Q: The target is the head-to-tail adaptor from unclassified Caudoviricetes.

Target sequence: MATVVLDTFAKRRALAVAEVNLSDIRDNITDYLANDGANLTSDDYTDLRYAAHNAQDKVDAAFLALANANRYAATAWQNAQPGDIITTYNGECGTLKARGTIAGWMTVPGKDREVRVELAYVESIARD

Starting binder: MSDDDDDNDELEERIERLTEKADRAVERIRELHELKKKFPDDSPAAFLLDALMKALTDIVLRLAYRIDEVKEEMR

In silico complex, binder last:
């Protein structure tokens, strides 16, 4: 049995969280400047600059992690074959029937029709 | 079993999300530029606003590159 585990969805969530945090920090800085910017000291500048810089670093790291996860996932998907067992992050599990570049179709027990599965949400690909 | 139209719909959604992020960043850059006018060029507030605008500009460029990548995949 061979199982490939993908973390693309987790990395996408991490990037989204980092982006929201950065946006919140920028909004807070902008509001402060609009209300009290004339009173901003050099120490205030240093603190706020570092906060924004650190938040940006987290976004950059998450972006790189997602890019790496996407590259790994694309390679794994190219090797996926009909009959492979696909598990998704929303808990679906099915047998792959056909695939394209970024998605495919699988049969799921209890469903009459094939279900579309997006590579972005695939958690694992297993072969007996 | 058709995956061509569904794949392009997914890619269009990605482009839409990326475009929305870029538009928000551009609007934010405009807001920061207007706010900067309230401060002396050599003030701590002006320096901070310049740093924020530069970071947002880098984000817009990265988003534009990602959008181009998605469009290339649709071809």
């Amino acid at each position: 049995m061979a199982t490939v585990v993908l973390d693309t969805f987790a990395k996408r969530r991490a990037l989204a969280v980092a982006e929201v945090n950065l946006s919140d920090i920028r909004d807070n800085i902008t509001d402060y400047l609009a209300n009290d910017g004339a009173n901003l000291t050099s120490d205030d500048y240093t603190d706020l600059r570092y906060a924004a810089h650190n938040a940006q670093d987290k976004v950059d790291a998450a972006f790189l992690a997602l890019a790496n996860a996407n590259r790994y996932a694309a390679t794994a998907w190219q090797n996926a074959q009909p009959g492979d067992i696909i598990t998704t992050y929303n808990g679906e599990c099915g047998t792959l029937k056909a695939r394209g570049t970024i998605a495919g179709w699988m049969t799921v027990p209890g469903k009459d029709r094939e279900v579309r599965v997006e590579l972005a949400y695939v958690e694992s690909i297993a072969r007996d | 079993m058709s995956d061509d139209d569904d794949d392009n719909d997914e890619l269009e959604e990605r482009i839409e999300r990326l475009t929305e992020k870029a538009d928000r960043a551009v609007e934010r850059i405009r807001e920061l530029h207007e706010l900067k006018k309230k401060f002396p060029d050599d003030s701590p507030a002006a320096f901070l606003l310049d740093a924020l605008m530069k970071a947002l500009t880098d984000i817009v460029l990265r988003l534009a590159y990602r959008i181009d990548e998605v469009k290339e995949e649709m071809r």

A: Every structure and binding effect here is computed rather than measured.

Q: For the first trial, I claim that changing the binder's Glu10 to Ser and Leu32 to Ala improves binding. Agree or disagree?

A: Disagree; predicted binding is far worse. Glu10 rests against target Ile102, and Leu32 against target Thr30. Shorter side chains plausibly lose that support, but the variant cannot be placed reliably on the target.

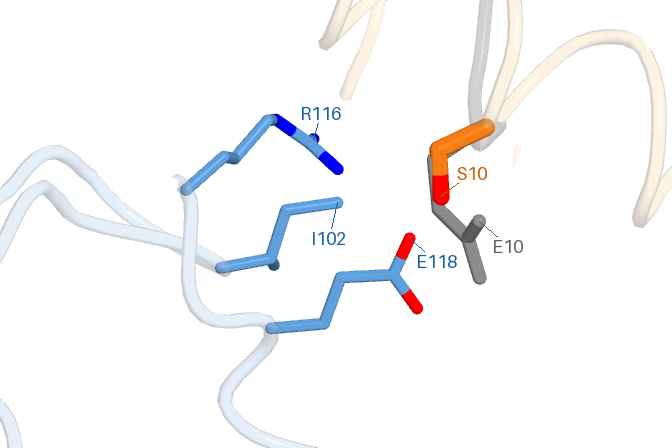
Glu10 to Ser, overlaid on the earlier pose, with the old side chain gray, the new one orange and target Ile102, Arg116 and Glu118 blue. Only one of the repeated predictions is pictured each time, with dashes for its possible hydrogen bonds; the text counts only contacts that most of the models share.

Q: Do Glu10 to Lys and Arg62 to Tyr improve affinity?

A: No, predicted affinity drops. Lys10 pairs with target Glu118 but brings positive charge near target Arg116. Tyr62 still meets target Phe63 but gives up arginine's salt bridge to target Asp60. Binder Leu11 and Arg66 also lose their packing. Either change could be responsible.

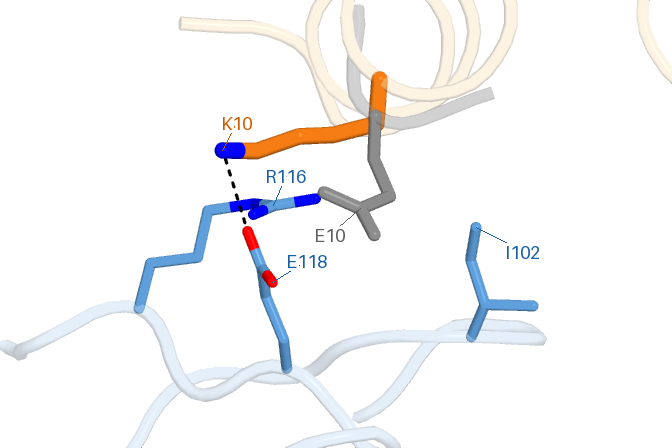
Glu10 to Lys, with target Ile102, Arg116 and Glu118.

Q: Is the variant with Leu32 to Phe and Phe39 to His expected to bind less well than the current lead?

A: Yes, it is predicted to bind less well. Position 32 shifts from target Thr30 to Arg26, and binder Arg28 loses its hydrogen bond to that threonine. His39 hydrogen-bonds to the backbone of target Leu33 but leaves target Ala38. The new contacts apparently fail to compensate.

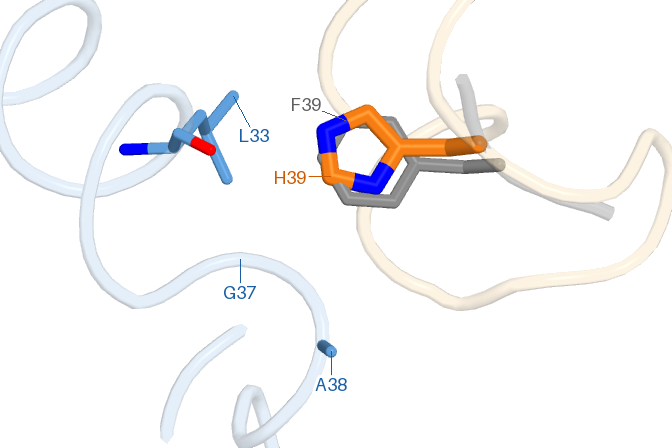
Phe39 to His, with target Leu33, Gly37 and Ala38.

Q: Would Lys54 to Gly with Arg66 to Met be a step backward?

A: No, a predicted step forward, and this becomes the current lead. Position 54 has no stable target contact before or after. Met66 lies against target Phe63 as arginine did. An uncharged, greasy chain may suit that ring better, though neither change is tested alone.

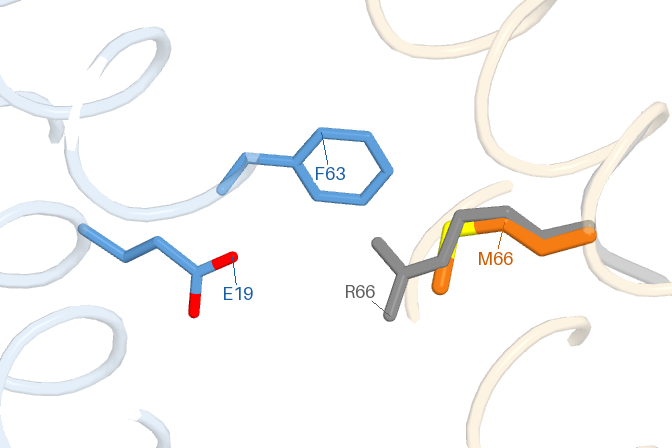
Arg66 to Met, with target Glu19 and Phe63.

Q: True or false: Asp3 to His with Phe39 to His strengthens binding.

A: False; modelled binding gets much weaker. His3 keeps a hydrogen bond to target Trp105 and adds packing there and on target Ala98. His39 retains target Gly37 but loses Ala38. Both His39 variants fare worse, suggesting that this target loop prefers the less polar phenylalanine.

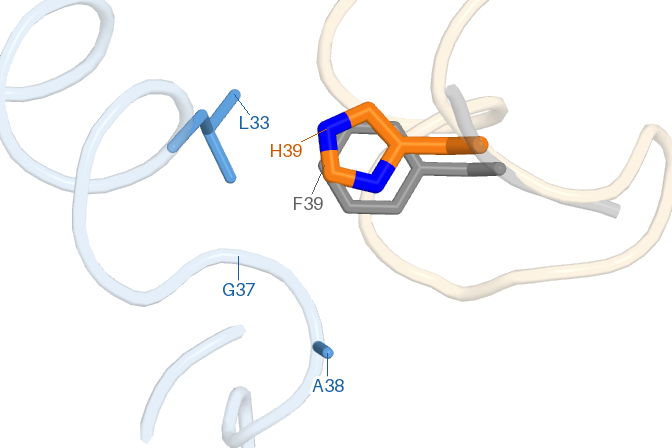
Phe39 to His, with target Leu33, Gly37 and Ala38.

Q: Does Asp7 to Glu with Ala55 to Ile improve binding, or is it a liability?

A: Neither; it is predicted to be neutral, so the current lead stays. Glu7 trades a salt bridge with target Arg116 for hydrogen bonds to the backbone of target Thr101 and Ile102. Ala55 only grazes target Gln56, whereas isoleucine nestles against target Leu22, Ala52 and Gln56. Extra contact brings no evident gain.

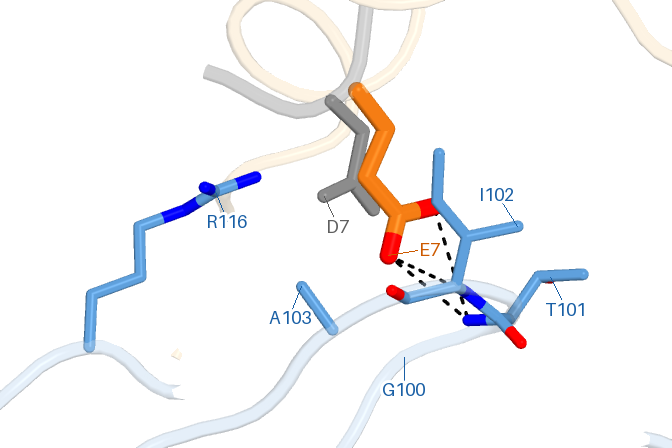
Asp7 to Glu, with target Thr101, Ile102 and Arg116.

Q: I claim that Arg24 to Ala with Pro44 to Lys makes a better binder. Agree?

A: Disagree; it is predicted to be about equal, and neither change is kept. Position 24 makes no lasting contact either way. Lys44 swaps proline's packing on target Leu40 and Thr41 for target Tyr45 and a hydrogen bond to target Ser42, perhaps an even exchange.

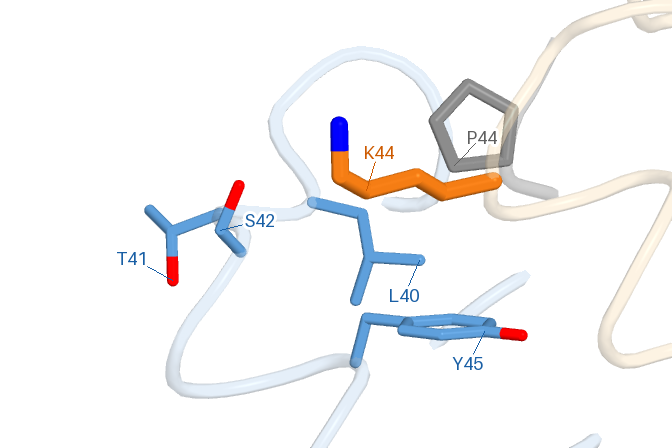
Pro44 to Lys, with target Leu40, Thr41, Ser42 and Tyr45.

Q: Does affinity improve with Asp6 to Ala and Leu52 to Glu?

A: No, computed affinity drops sharply. Ala6 gains packing on target Ala103 and Trp105. Glu52 forms a salt bridge with target Arg26 but loses leucine's contact with target Ile29, while binder Leu32, Leu56 and Arg62 lose packing too. Putting a charge in this hydrophobic patch may cost more than the bridge repays.

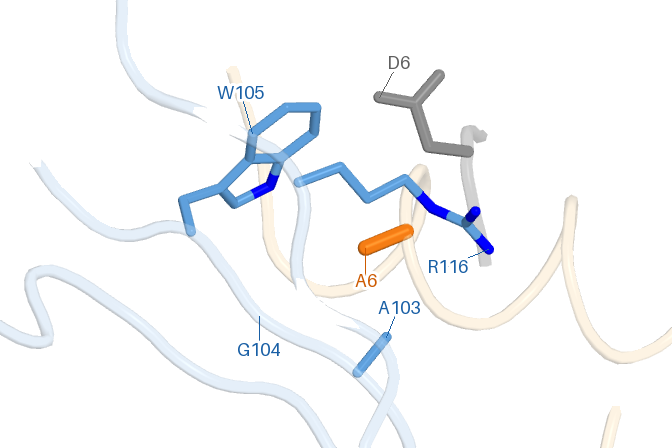
Asp6 to Ala, with target Ala103, Trp105 and Arg116.

Q: Would one expect Asp4 to Ser with Lys21 to Arg to bind less well?

A: Yes, it is expected to bind more weakly. Neither residue at position 4 engages the target consistently, and Arg21 keeps lysine's salt bridge to target Glu19. The contacts do not explain this loss.

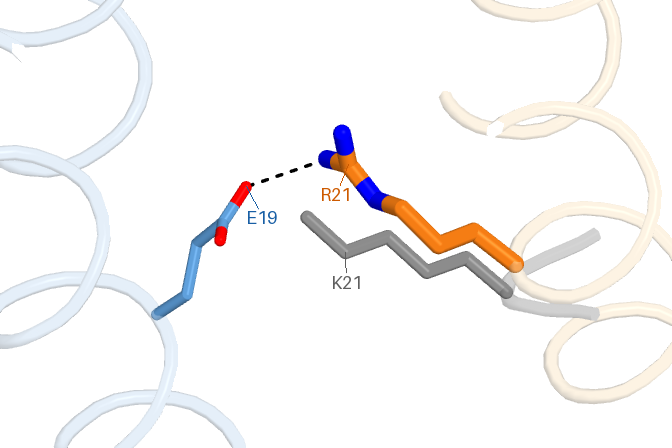
Lys21 to Arg, with target Glu19.

Q: Would Leu35 to Ile with Leu52 to Met set the binder back?

A: Yes, predicted binding worsens greatly. Ile35 keeps target Ala34 and adds Leu33; Met52 keeps target Ile29 and adds Arg26. No lost contact accounts for it, although leucine's shape may fit better, and isoleucine is generally less comfortable in a helix.

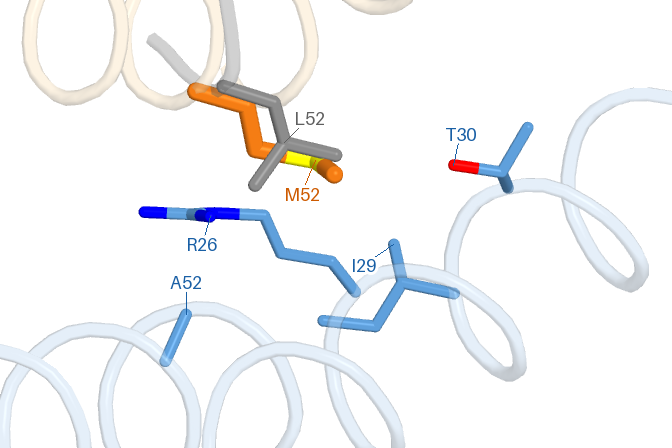
Leu52 to Met, with target Arg26, Ile29, Thr30 and Ala52.

Q: True or false: Asp7 to Glu with Pro44 to Leu strengthens binding.

A: True, predicted binding improves, making this the current lead. Glu7 again leaves target Arg116, now hydrogen-bonding to the backbone of target Thr101, Ile102 and Ala103. Leu44 keeps target Leu40 and exchanges target Thr41 for Ser42 and Tyr45. Since the earlier Glu7 trial is neutral, leucine's hydrophobic reach may matter, alone or together with Glu7.

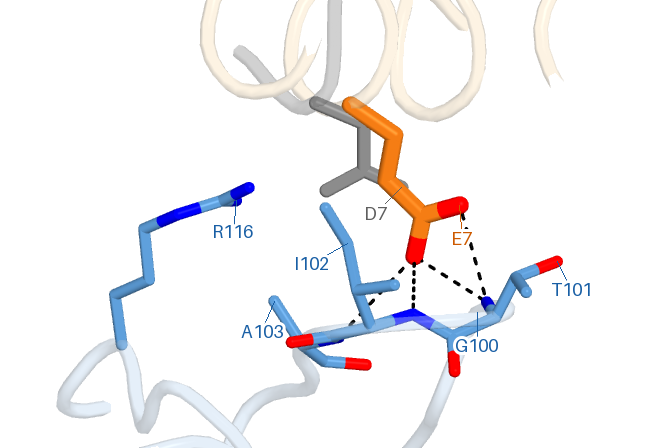
Asp7 to Glu, with target Thr101, Ile102, Ala103 and Arg116.

Q: Is Ala45 to Val with Ala51 to Ile an improvement or a liability?

A: A predicted liability. Ala45 skims target Leu33, Gly37 and Leu40, and Ala51 sits against target Arg49. The variant docks differently, with neither new residue in stable contact. There may be too little room for branched side chains.

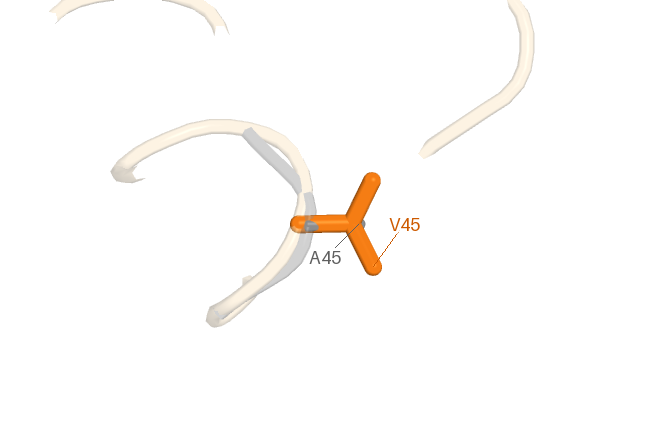
Ala45 to Val, with the old binder overlaid on the new pose and no target residue nearby.

Q: My claim is that Glu10 to Tyr with Phe39 to Gly beats the current lead. Agree?

A: Disagree; it is modelled to bind worse. In the current lead, Glu10 touches target Ile102 and pairs with target Arg116, while Phe39 covers target Gly37. The binder repositions and both sites disengage, plausibly because one loses its charge and the other its ring.

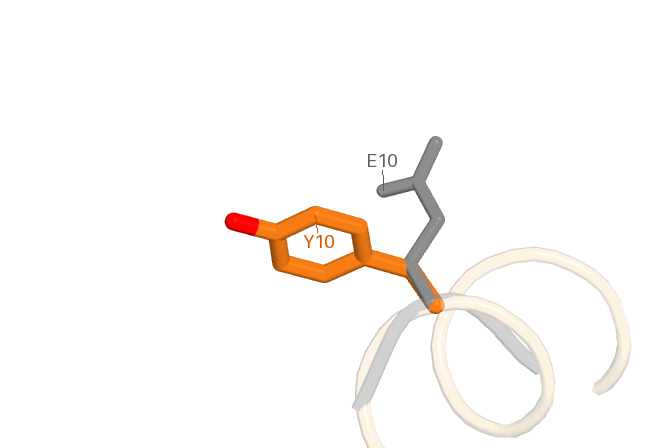
Glu10 to Tyr, with the old binder overlaid on the new pose and no target residue nearby.

Q: Do Arg28 to Met and Leu44 to Met raise affinity?

A: No, predicted affinity falls. Methionine cannot reproduce Arg28's salt bridge to target Asp27, and the hydrogen bond to target Thr30 also goes. In the altered pose, Met44 lacks leucine's packing around target Tyr45, so either change may contribute.

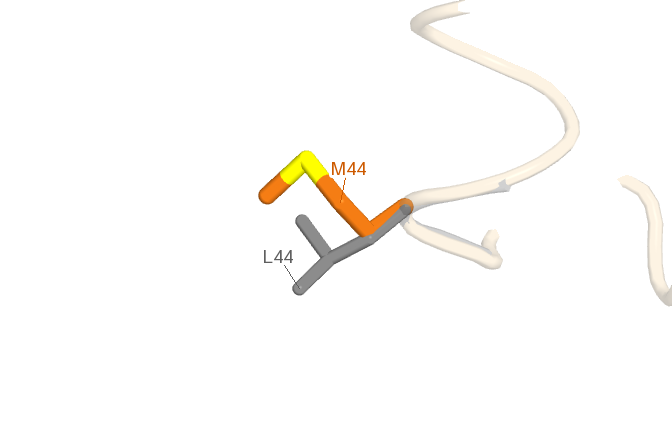
Leu44 to Met, with the old binder overlaid on the new pose and no target residue nearby.

Q: Is the variant with Lys21 to Glu and Leu48 to Ala expected to bind less well than the current lead?

A: Yes, predicted binding is weaker. The binder sits differently and both positions lose contact. Glu21 would likely repel target Glu19, lysine's former partner. Alanine probably cannot fill the space binder Leu48 occupies among target Ile29, Leu33, Tyr45, Leu48 and Arg49.

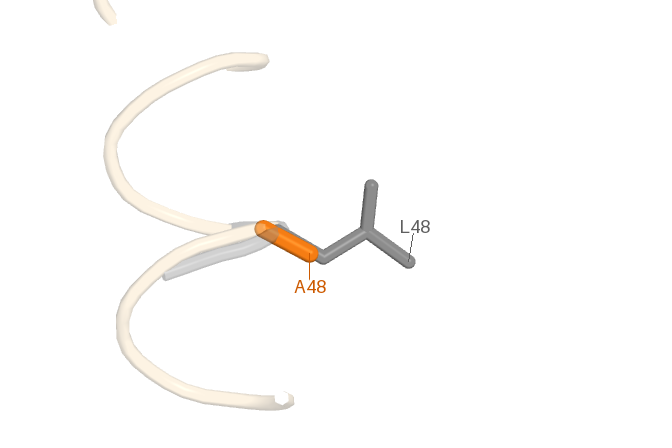
Binder Leu48 to Ala, with the old binder overlaid on the new pose and no target residue nearby.

Q: Would Asp3 to His with Arg75 to His be a step backward?

A: No, a computed step forward, and this becomes the current lead. Where Asp3 only brushes target Trp105, His3 lies against it and forms a hydrogen bond. Position 75 goes from no lasting contact to grazing target Thr101. Ring packing at position 3 may help, but it is not isolated, and His3 fares poorly in the trial with His39.

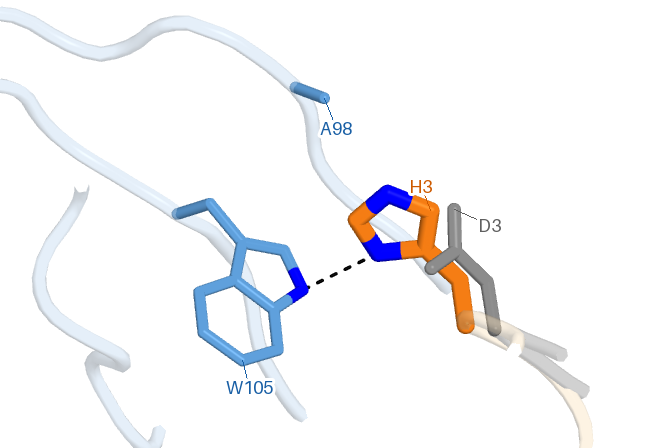
Asp3 to His, with target Ala98 and Trp105.

Q: True or false: Arg28 to Glu with Ala45 to Val strengthens binding.

A: False; predicted binding gets far weaker. The pose changes and neither new residue holds the target. Glu28 would put a negative charge beside target Asp27, arginine's former partner, and Val45 may again crowd target Leu33, Gly37 and Leu40.

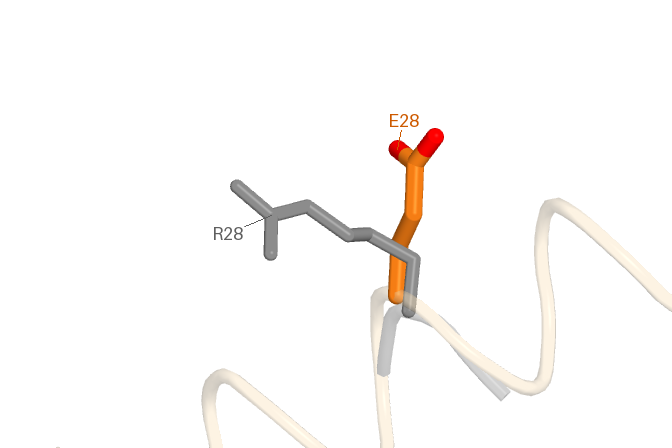
Arg28 to Glu, with the old binder overlaid on the new pose and no target residue nearby.

Q: Which design is best overall?

A: The one carrying Asp3 to His, Asp7 to Glu, Pro44 to Leu, Lys54 to Gly, Arg66 to Met and Arg75 to His. It is predicted to bind far better than the start, with a confidently modelled interface.

Final binder: MSHDDDENDELEERIERLTEKADRAVERIRELHELKKKFPDDSLAAFLLDALMGALTDIVLRLAYMIDEVKEEMH

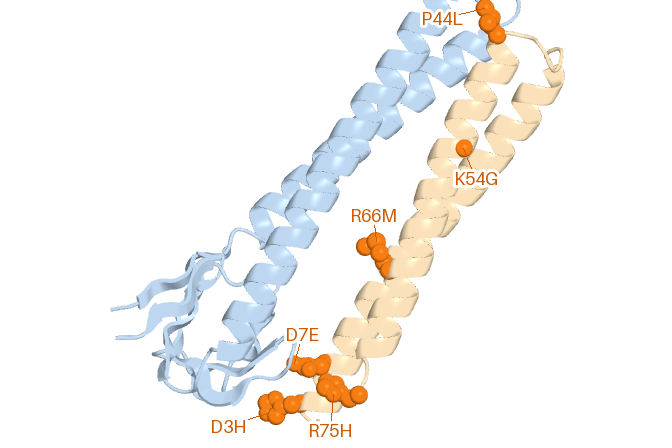
The final complex, with the target pale blue, the binder pale orange and the changed side chains as orange spheres.

Q: What does this target want from a binder?

A: The predictions favor a hydrophobic center, with binder leucines at 35, 44, 48 and 52 against target Ile29, Leu33, Ala34, Leu40 and Tyr45, and binder Phe39 over target Gly37. Around it they favor matched charges: binder Lys21, Arg28 and Arg62 opposite target Glu19, Asp27 and Asp60, and binder Glu10 beside target Arg116. The best design also sets His3 on target Trp105, Glu7 along the target backbone from Thr101 to Ala103, and Met66 on target Phe63.

On the binder, they disfavor added bulk at 45 and 51, small residues at 32, 39 and 48, histidine at 39, reversed charges and replacements for Leu52. Because the changes come in pairs, each single-position preference remains an inference.